Nanobody variants against Sm D3 of Giardia intestinalis

A proline in a helix near the N terminus was the most distinctive residue of the site examined on the target, small nuclear ribonucleoprotein Sm D3 from Giardia intestinalis. The site also took in neighbouring strands and the C-terminal tail.

Target sequence: MTITAPIQLLFEAIDMCVSVETRTGSIYEGKLVSVEPTLSVTISNCTITHPTGQKETAQTVMLRGSEVRFVSVPNALVDSPVLKQGNRKI

Starting binder, a nanobody (VHH) of 120 residues: EVQLLESGGGEVQPGGSLRLSCAASGFTSDNIFSSWYRQAPGKQREWVSEILPEGNIHYAESVKGRFTISRDNAKNTLYLQMSSLRAEDTAVYYCAKHVVTGGGRVSFHWGQGTLVTVKP

This is the structural model for those sequences.
């Protein structure tokens, strides 16, 4: 399955700490466990910060790709060659 | 607020042509990966084509030679010209724009989709 370079970058971030912001404004921080080509992600050891400022934790969270608005990956990945190669199969 | 609105879908005979449009608004960056995806009934969404920020263009093997992606930056509009349409091209087509910014931040934006039906 072919995916765009920004989604390919998320696959490079598996096993790294990421921050995911959803369309509702909640922020999910933890270890990226899996990514699907549809942008659905699974995060472990997750700290969740709601738009109200309330915080909670979860051992595992799955977020549907339609809810994902922003993902912050480790800054070292912004120089990844995947952004320059175009799409690749997974 | 970022918005993507697809149009141009419809019913067409095999061998026919359609042109899809995706009007975009609310973007504040020029580092945008623009692409088309499609989802056939009962299947996962699949990538069709992209234009990278620097203008490089790529196509899925199944559509090479039949589909042409283009953009009009003055109108903030992405196009997909589809020719030689086949029954297997029947799907909802989605415009996608993904932005990579400094600090490792990636944003993901999708349109609502426009239906293309290829019927005998």
């Amino acid at each position: 399955m072919t995916i765009t370079a920004p989604i390919q970058l998320l696959f490079e971030a598996i096993d790294m700490c990421v921050s995911v912001e959803t369309r509702t404004g909640s922020i999910y921080e933890g270890k990226l466990v899996s990514v699907e080509p549809t942008l659905s992600v699974t995060i472990s050891n997750c700290t969740i910060t709601h738009p109200t400022g309330q915080k909670e934790t979860a051992q595992t969270v799955m977020l549907r790709g339609s809810e994902v608005r922003f993902v912050s990956v480790p800054n070292a990945l912004v120089d990844s060659p995947v952004l320059k190669q175009g799409n690749r199969k997974i | 607020e970022v918005q993507l609105l697809e149009s141009g879908g419809g019913e067409v005979q095999p061998g026919g042509s359609l042109r899809l449009s995706c009007a975009a608004s609310g973007f504040t960056s020029d580092n945008i990966f623009s692409s088309w995806y499609r989802q056939a009934p009962g299947k996962q969404r699949e990538w069709v084509s992209e234009i990278l920020p620097e203008g490089n263009i790529h196509y899925a093997e199944s559509v090479k030679g039949r589909f042409t992606i283009s953009r009009d930056n003055a109108k903030n509009t992405l196009y997909l010209q589809m020719s030689s349409l086949r029954a297997e091209d029947t799907a909802v087509y989605y415009c996608a724009k993904h932005v990579v910014t400094g600090g490792g931040r990636v944003s993901f934006h999708w349109g609502q989709g426009t239906l293309v039906t290829v019927k005998p």

All structures were modelled, and every effect on binding was estimated from them without experimental testing. Numbering ran sequentially along each chain and followed no antibody scheme. Each round made replacements in the best binder so far, called the parent sequence, and compared the variant with it.

In round 1, Val106Tyr in CDR3 was a predicted loss for binding. Neither the variant nor the parent sequence could be placed reliably on the target, so no contact accounted for the cost of exchanging a small branched side chain for a large aromatic one.

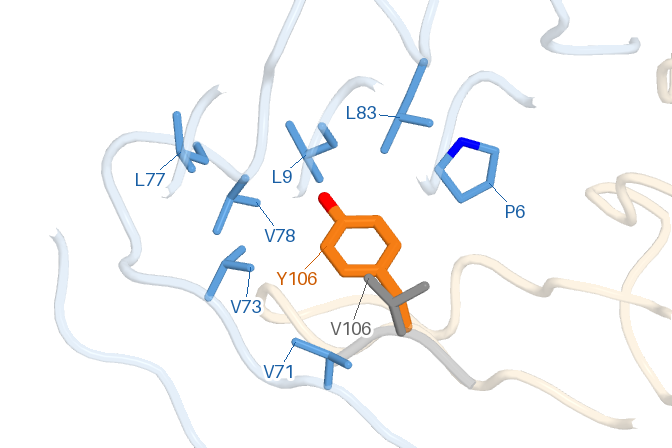
Val106Tyr is shown with the old side chain in gray, the new one in orange and target residues, including Pro6, Val71 and Val73, in blue. In every panel, a dashed line is a polar contact in that particular model; some don't hold up in repeat predictions, and the text doesn't count them.

Under the Phe33Met + Gly103Ser variant of round 2, interaction with the target was expected to be disfavoured. CDR1 gave up an aromatic ring for a flexible chain, and CDR3 gained a small hydroxyl side chain. The binding geometry remained uncertain, and the two effects could not be separated.

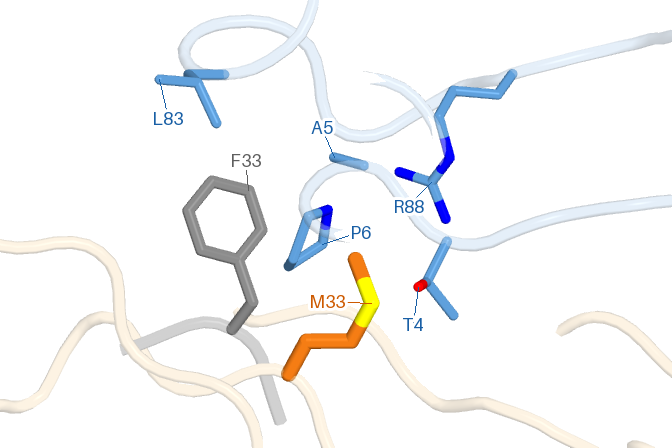
Phe33Met is shown with target residues including Ala5, Pro6 and Leu83.

With Arg105Asn + Val106Thr in round 3, the binder was predicted to rank below the parent sequence. These replacements removed a positive charge from CDR3 and put a hydroxyl in place of a valine methyl group. No dependable model linked either change to the result.

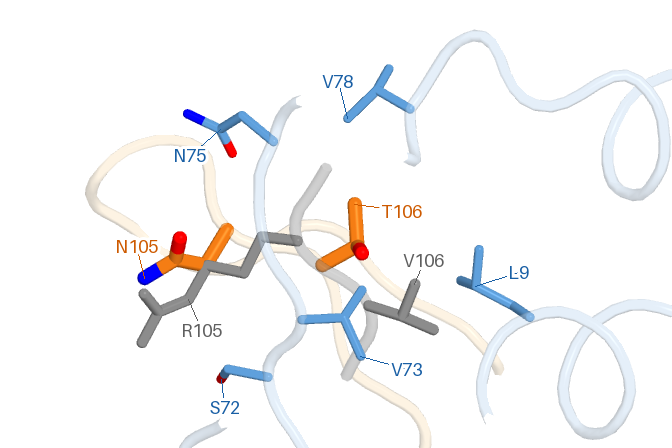
Arg105Asn + Val106Thr is shown with target Ser72, Val73 and Asn75, the old binder laid onto the new pose.

In round 4, Glu50Arg + Leu52Tyr was a computed loss for binding. The pair reversed a charge in CDR2 and added an aromatic ring nearby, but the binder's placement was too uncertain to show which mattered.

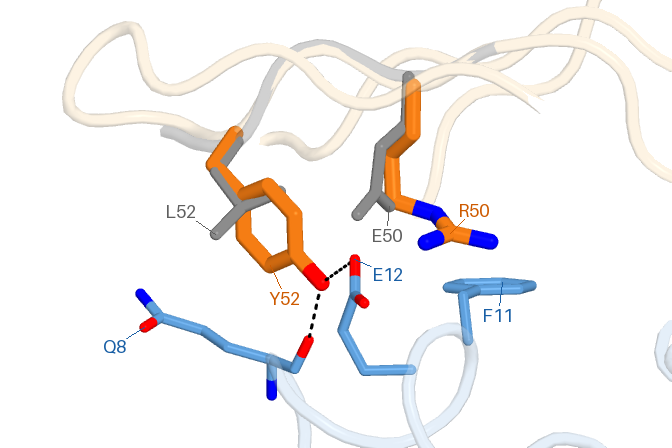
Glu50Arg + Leu52Tyr is shown with target Gln8, Phe11 and Glu12, the old binder laid onto the new pose.

Under Arg105Ser in round 5, the modelled interaction was disfavoured. Because this CDR3 replacement came alone, it suggested that the length or charge of arginine was useful, although no contacts could be assigned to either residue.

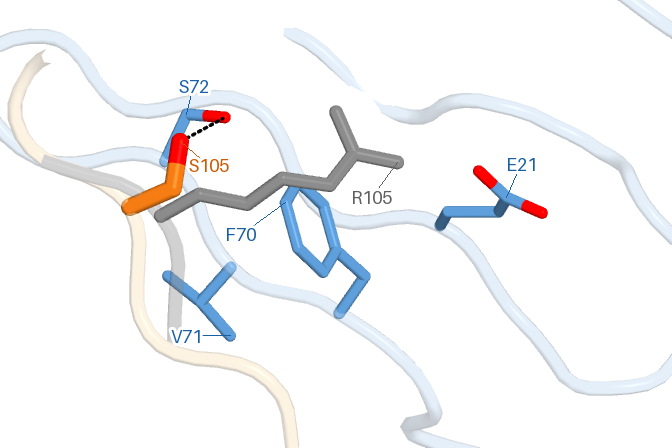
Arg105Ser is shown with target Glu21, Phe70, Val71 and Ser72.

With Val100Asp + Gly103Trp in round 6, predicted binding fell below that of the parent sequence. CDR3 acquired a negative charge at a hydrophobic position and a bulky ring at a glycine. Either can be costly at an interface, but no reliable structure was available to show it here.

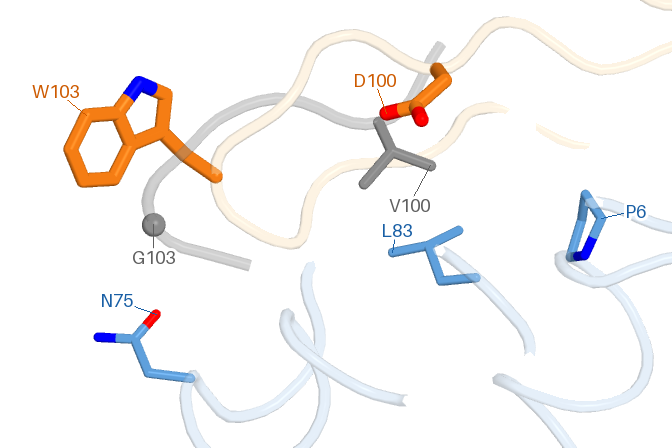
Val100Asp + Gly103Trp is shown with target Pro6, Asn75 and Leu83.

In round 7, Gly103Phe + Phe108Asp was a predicted loss for binding. One CDR3 position gained a phenyl ring while another exchanged its ring for a carboxylate. The complex was again poorly defined, leaving the cause open.

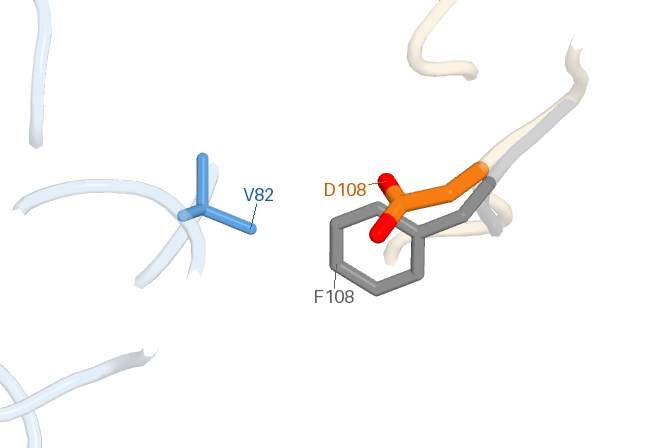
Phe108Asp is shown with target Val82, the old binder laid onto the new pose.

Under Phe33Met + Val106Trp in round 8, interaction was computed to be disfavoured. The result resembled those for methionine at binder position 33 in round 2 and an aromatic residue at 106 in round 1, though there were no trustworthy contacts to explain it.

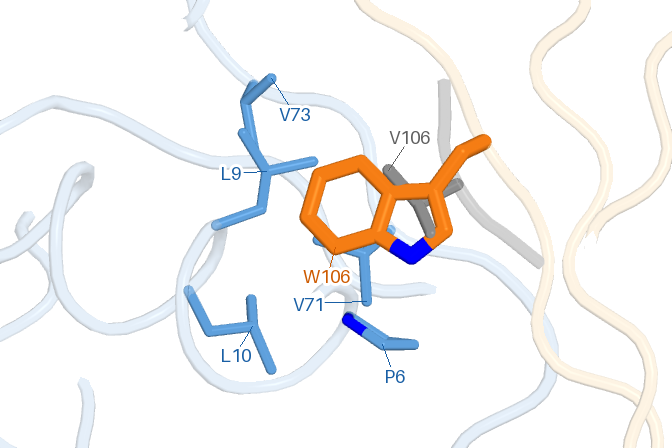
Val106Trp is shown with target residues including Leu9, Leu10, Val71 and Val73.

With His98Leu + Arg105His in round 9, the binder was expected to rank below the parent sequence. CDR3 became more hydrophobic at 98 and shorter and less charged at 105, with no clear binding geometry to interpret. The starting design was still the parent sequence.

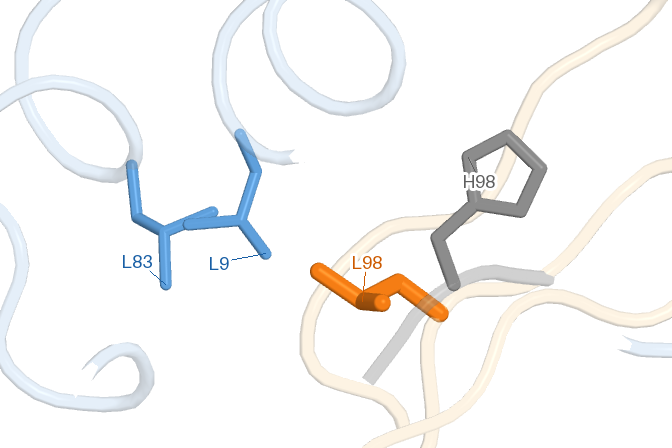
His98Leu is shown with target Leu9 and Leu83, the old binder laid onto the new pose.

In round 10, Val106Ile was a large predicted gain for binding. The binder could now be placed with confidence, and the backbone of its Ile106 was hydrogen bonded to the backbone of target Val71. Isoleucine keeps the strand-favouring branched shape of valine and adds one carbon, which plausibly helped seat CDR3 against this hydrophobic strand. The variant became the parent sequence.

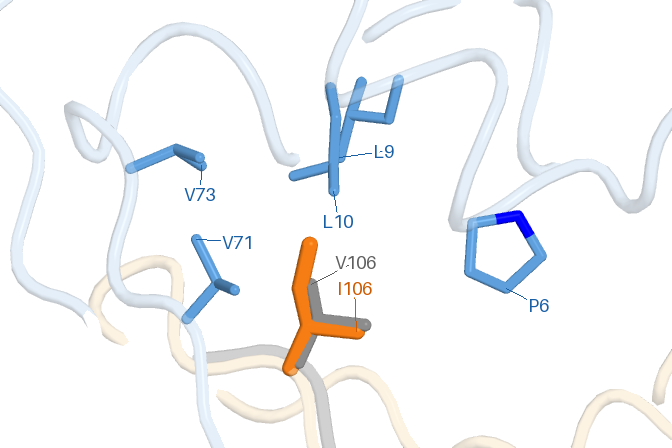
Val106Ile is shown with target Pro6, Leu9, Leu10, Val71 and Val73.

Under Gly102Arg + Gly103Ser in round 11, interaction was predicted to be favoured. In CDR3, Gly102 had only grazed target Asn75, whereas Arg102 also brushed Val78. Ser103 lost the backbone hydrogen bond that glycine had made to target Asn75 and lay loosely against Val73, Asn75 and Val78. Such light contacts did not explain the gain, although removing two glycines may have steadied the loop. Both replacements were carried forward.

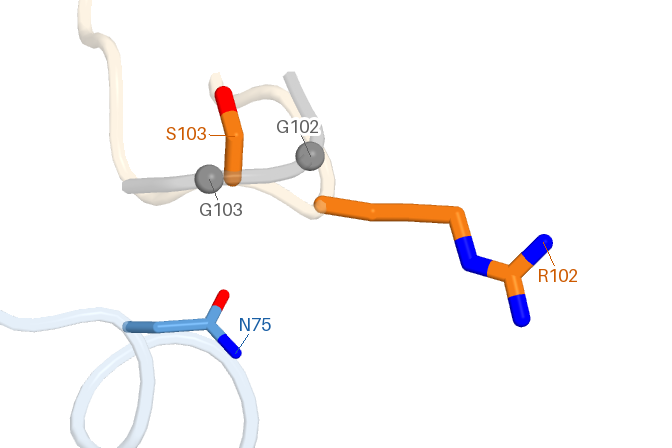
Gly102Arg + Gly103Ser is shown with target Asn75.

With Ser103Glu + Ile106Val in round 12, the binder ranked below the parent sequence in computed binding. Glu103 made the same marginal contacts as serine. Val106 kept the backbone bond to target Val71 but lacked the packing that isoleucine had against Val73, and binder Glu50 lost its hydrogen bond to the backbone of target Asn87. In light of round 10, the shorter side chain at 106 was the likelier cause.

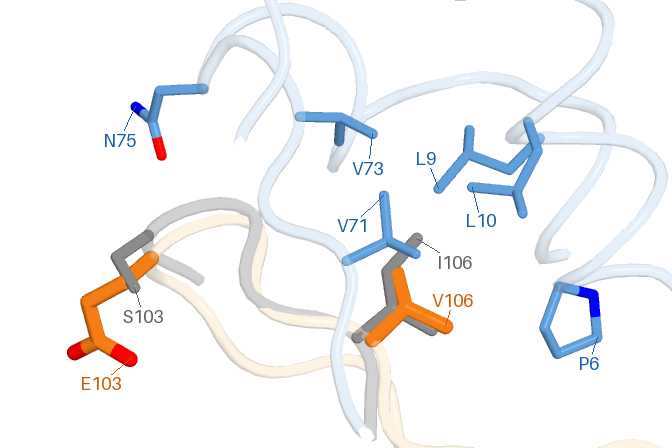
Ser103Glu + Ile106Val is shown with target residues including Val71, Val73 and Asn75.

In round 13, Arg105Leu was predicted to be roughly binding-neutral. Arginine had formed a salt bridge with target Glu21 and rested against Phe70, while leucine lay against both Phe70 and Ser72. Nonpolar contact apparently made up for the lost charge pair, which the small serine of round 5 may have been unable to do. The parent sequence kept Arg105.

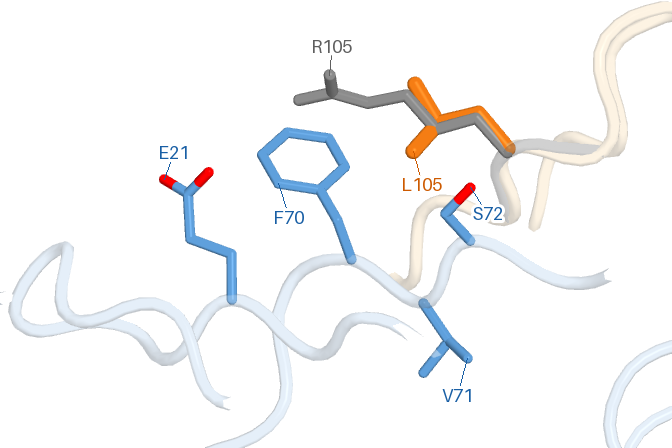
Arg105Leu is shown with target Glu21, Phe70, Val71 and Ser72.

Under Phe33Leu + Ser107Asn in round 14, the modelled interaction was strongly disfavoured. Phe33 in CDR1 had covered target Ala5, Pro6 and Leu83, and Ser107 in CDR3 had rested on target Phe70. The variant could no longer be placed reliably. Leucine may have been too small to span the patch where the target's two terminal segments met, but asparagine at 107 could also have been responsible.

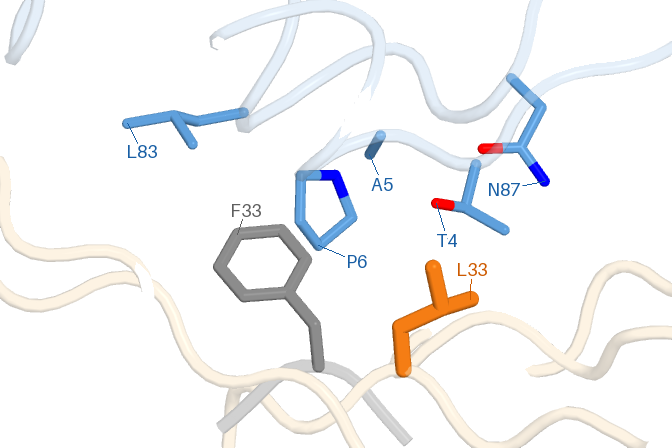
Phe33Leu is shown with target residues including Ala5, Pro6 and Leu83.

With Leu52Ser + Arg105Asn in round 15, the binder was predicted to rank below the parent sequence. Leu52 in CDR2 had packed against target Lys84 and Gly86, whereas serine found no lasting partner. Asn105 traded the contacts with target Glu21 and Phe70 for a hydrogen bond to Ser72. Binder Ile106 gained contact with target Leu10, but hydrogen bonds to the target backbone were lost from binder Glu50 (to Ala5 and Asn87) and Asn56 (to Lys84), suggesting that CDR2 had loosened.

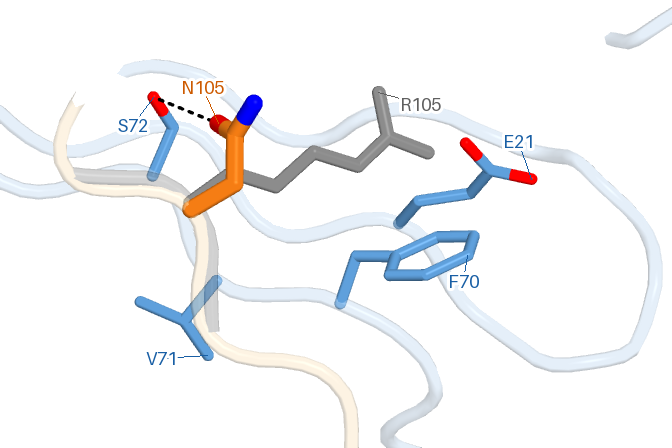
Arg105Asn is shown with target Glu21, Phe70, Val71 and Ser72.

In round 16, Glu54Leu + Ile106Thr was a large computed loss for binding. Glu54 in CDR2 had lain against target Lys84 and formed a salt bridge with it, while Ile106 had engaged target Val71 and Val73. The variant had no well-defined position on the target. Removing the charge pair and putting a smaller, polar residue beside the hydrophobic strand were both plausible causes.

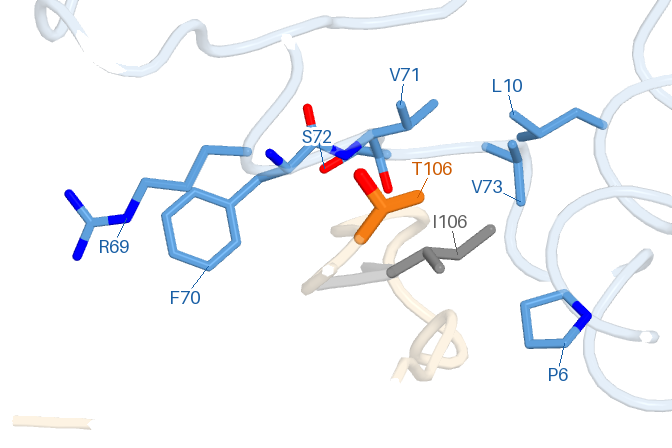
Ile106Thr is shown with target residues including Val71 and Val73, the variant laid onto the earlier design's pose.

Under Phe33Asp + Glu50Asp in round 17, interaction was expected to be strongly disfavoured. Asp33 touched target Thr4 and Pro6 and hydrogen bonded to the Ala5 backbone, but lacked the phenylalanine's contact with Leu83. Glu50 had hydrogen bonded to target Thr4 and the backbones of Ala5 and Asn87, whereas the shorter Asp50 lay against Thr4 and formed a salt bridge with Arg88.

The binder also shifted, bringing its His98 onto target Ile7 and its Ile106 onto Leu9 and Leu10. Target Lys84 lost its packing with binder Leu52, its salt bridge with Glu54 and its hydrogen bond with Asn56. The new contacts apparently did not make up for the original arrangement.

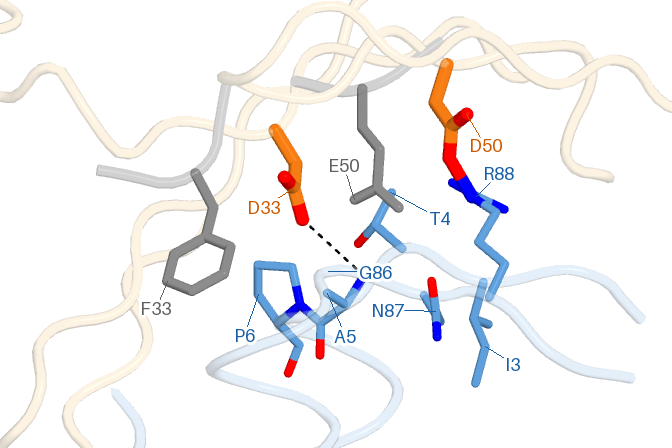
Phe33Asp + Glu50Asp is shown with target residues including Thr4, Ala5, Pro6 and Arg88.

With Ser35Met + Gly104Phe in round 18, predicted binding fell far below that of the parent sequence. Ser35 in CDR1 had just reached target Thr4, and Gly104 in CDR3 had paired backbone to backbone with target Val73. No reliable complex was obtained for the variant, perhaps because one or both positions had no room for a large side chain.

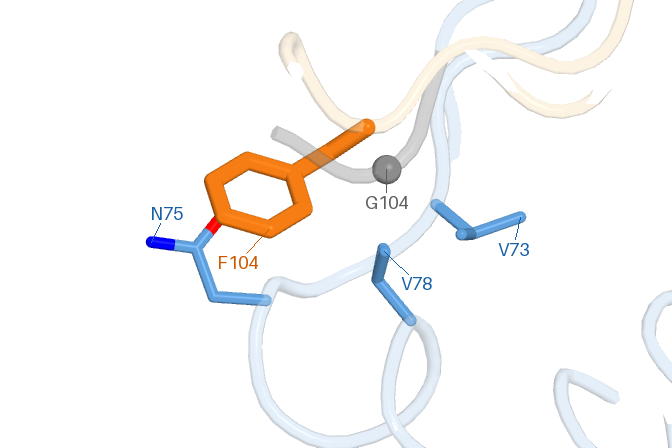
Gly104Phe is shown with target Val73, Asn75 and Val78.

In round 19, Leu52Asn + His58Phe in CDR2 was a predicted gain for binding. Leucine had packed against target Lys84 and Gly86, whereas Asn52 only skimmed Leu83 and Lys84. His58 had hydrogen bonded to the backbone of target Gln85 and touched Gly86 and Asn87, whereas Phe58 lay against Gln85 and Gly86. Binder His98 gained contact with target Thr4, while binder Glu50 and Asn56 lost their bonds to the backbones of target Asn87 and Lys84, respectively. The phenyl ring may have suited the surface left open by the target's glycine, but the contacts did not clearly explain the gain or assign it to either replacement. Both were kept.

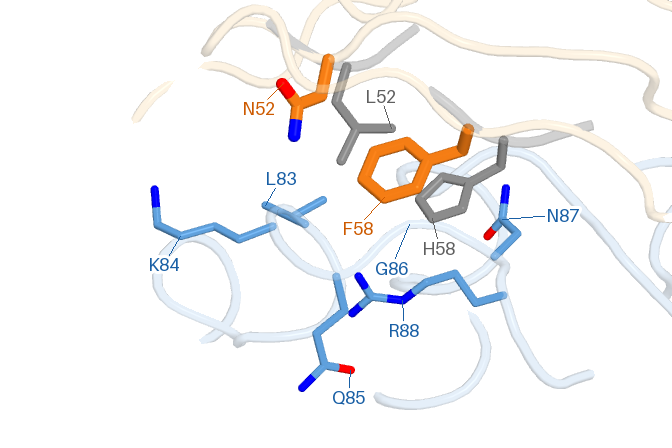
Leu52Asn + His58Phe is shown with the target segment from Leu83 to Arg88.

The best design overall carried Leu52Asn + His58Phe + Gly102Arg + Gly103Ser + Val106Ile. It ranked far above the starting design in predicted binding, and its interface was modelled with moderate confidence.

Final sequence: EVQLLESGGGEVQPGGSLRLSCAASGFTSDNIFSSWYRQAPGKQREWVSEINPEGNIFYAESVKGRFTISRDNAKNTLYLQMSSLRAEDTAVYYCAKHVVTRSGRISFHWGQGTLVTVKP

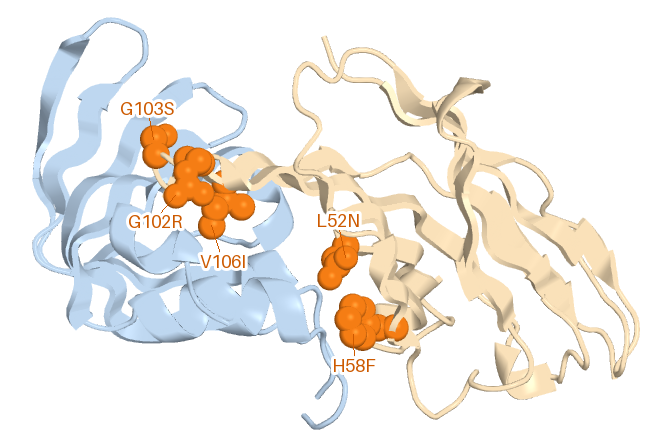
The whole final complex is shown with the target in pale blue, the binder in pale orange and the side chains that differ from the start as orange spheres.

The predictions favoured a binder whose CDR3 ran along the target's strand, with backbone hydrogen bonds from Gly104, Ile106 and Phe108 to target Val73, Val71 and Arg69, respectively. The clearest preference was for isoleucine at 106, which outranked valine, itself preferred to tyrosine. Position 105 accepted arginine or leucine, both of which reached target Phe70, so its charge seemed dispensable. In the final model, binder Phe108 lay among target Ile7, Leu39, Val68 and Val71, and binder Arg102 formed a salt bridge with target Asp79, though neither position was varied alone.

Around target Thr4, Ala5 and Pro6, the favoured binder had an aromatic ring at 33 and a hydrogen-bonding glutamate at 50, supported by its framework Tyr37 and Trp47 and by His98 and Val100. Against the target's tail, it had an acidic residue at 54 for Lys84, and Phe58 together with Asn52. The predictions argued against tyrosine at 106 and serine at 105. On the weaker evidence of paired replacements, they also argued against tryptophan or threonine at 106, bulk at 35 or 104, loss of the rings at 33 or 108, and loss of the glutamates at 50 or 54.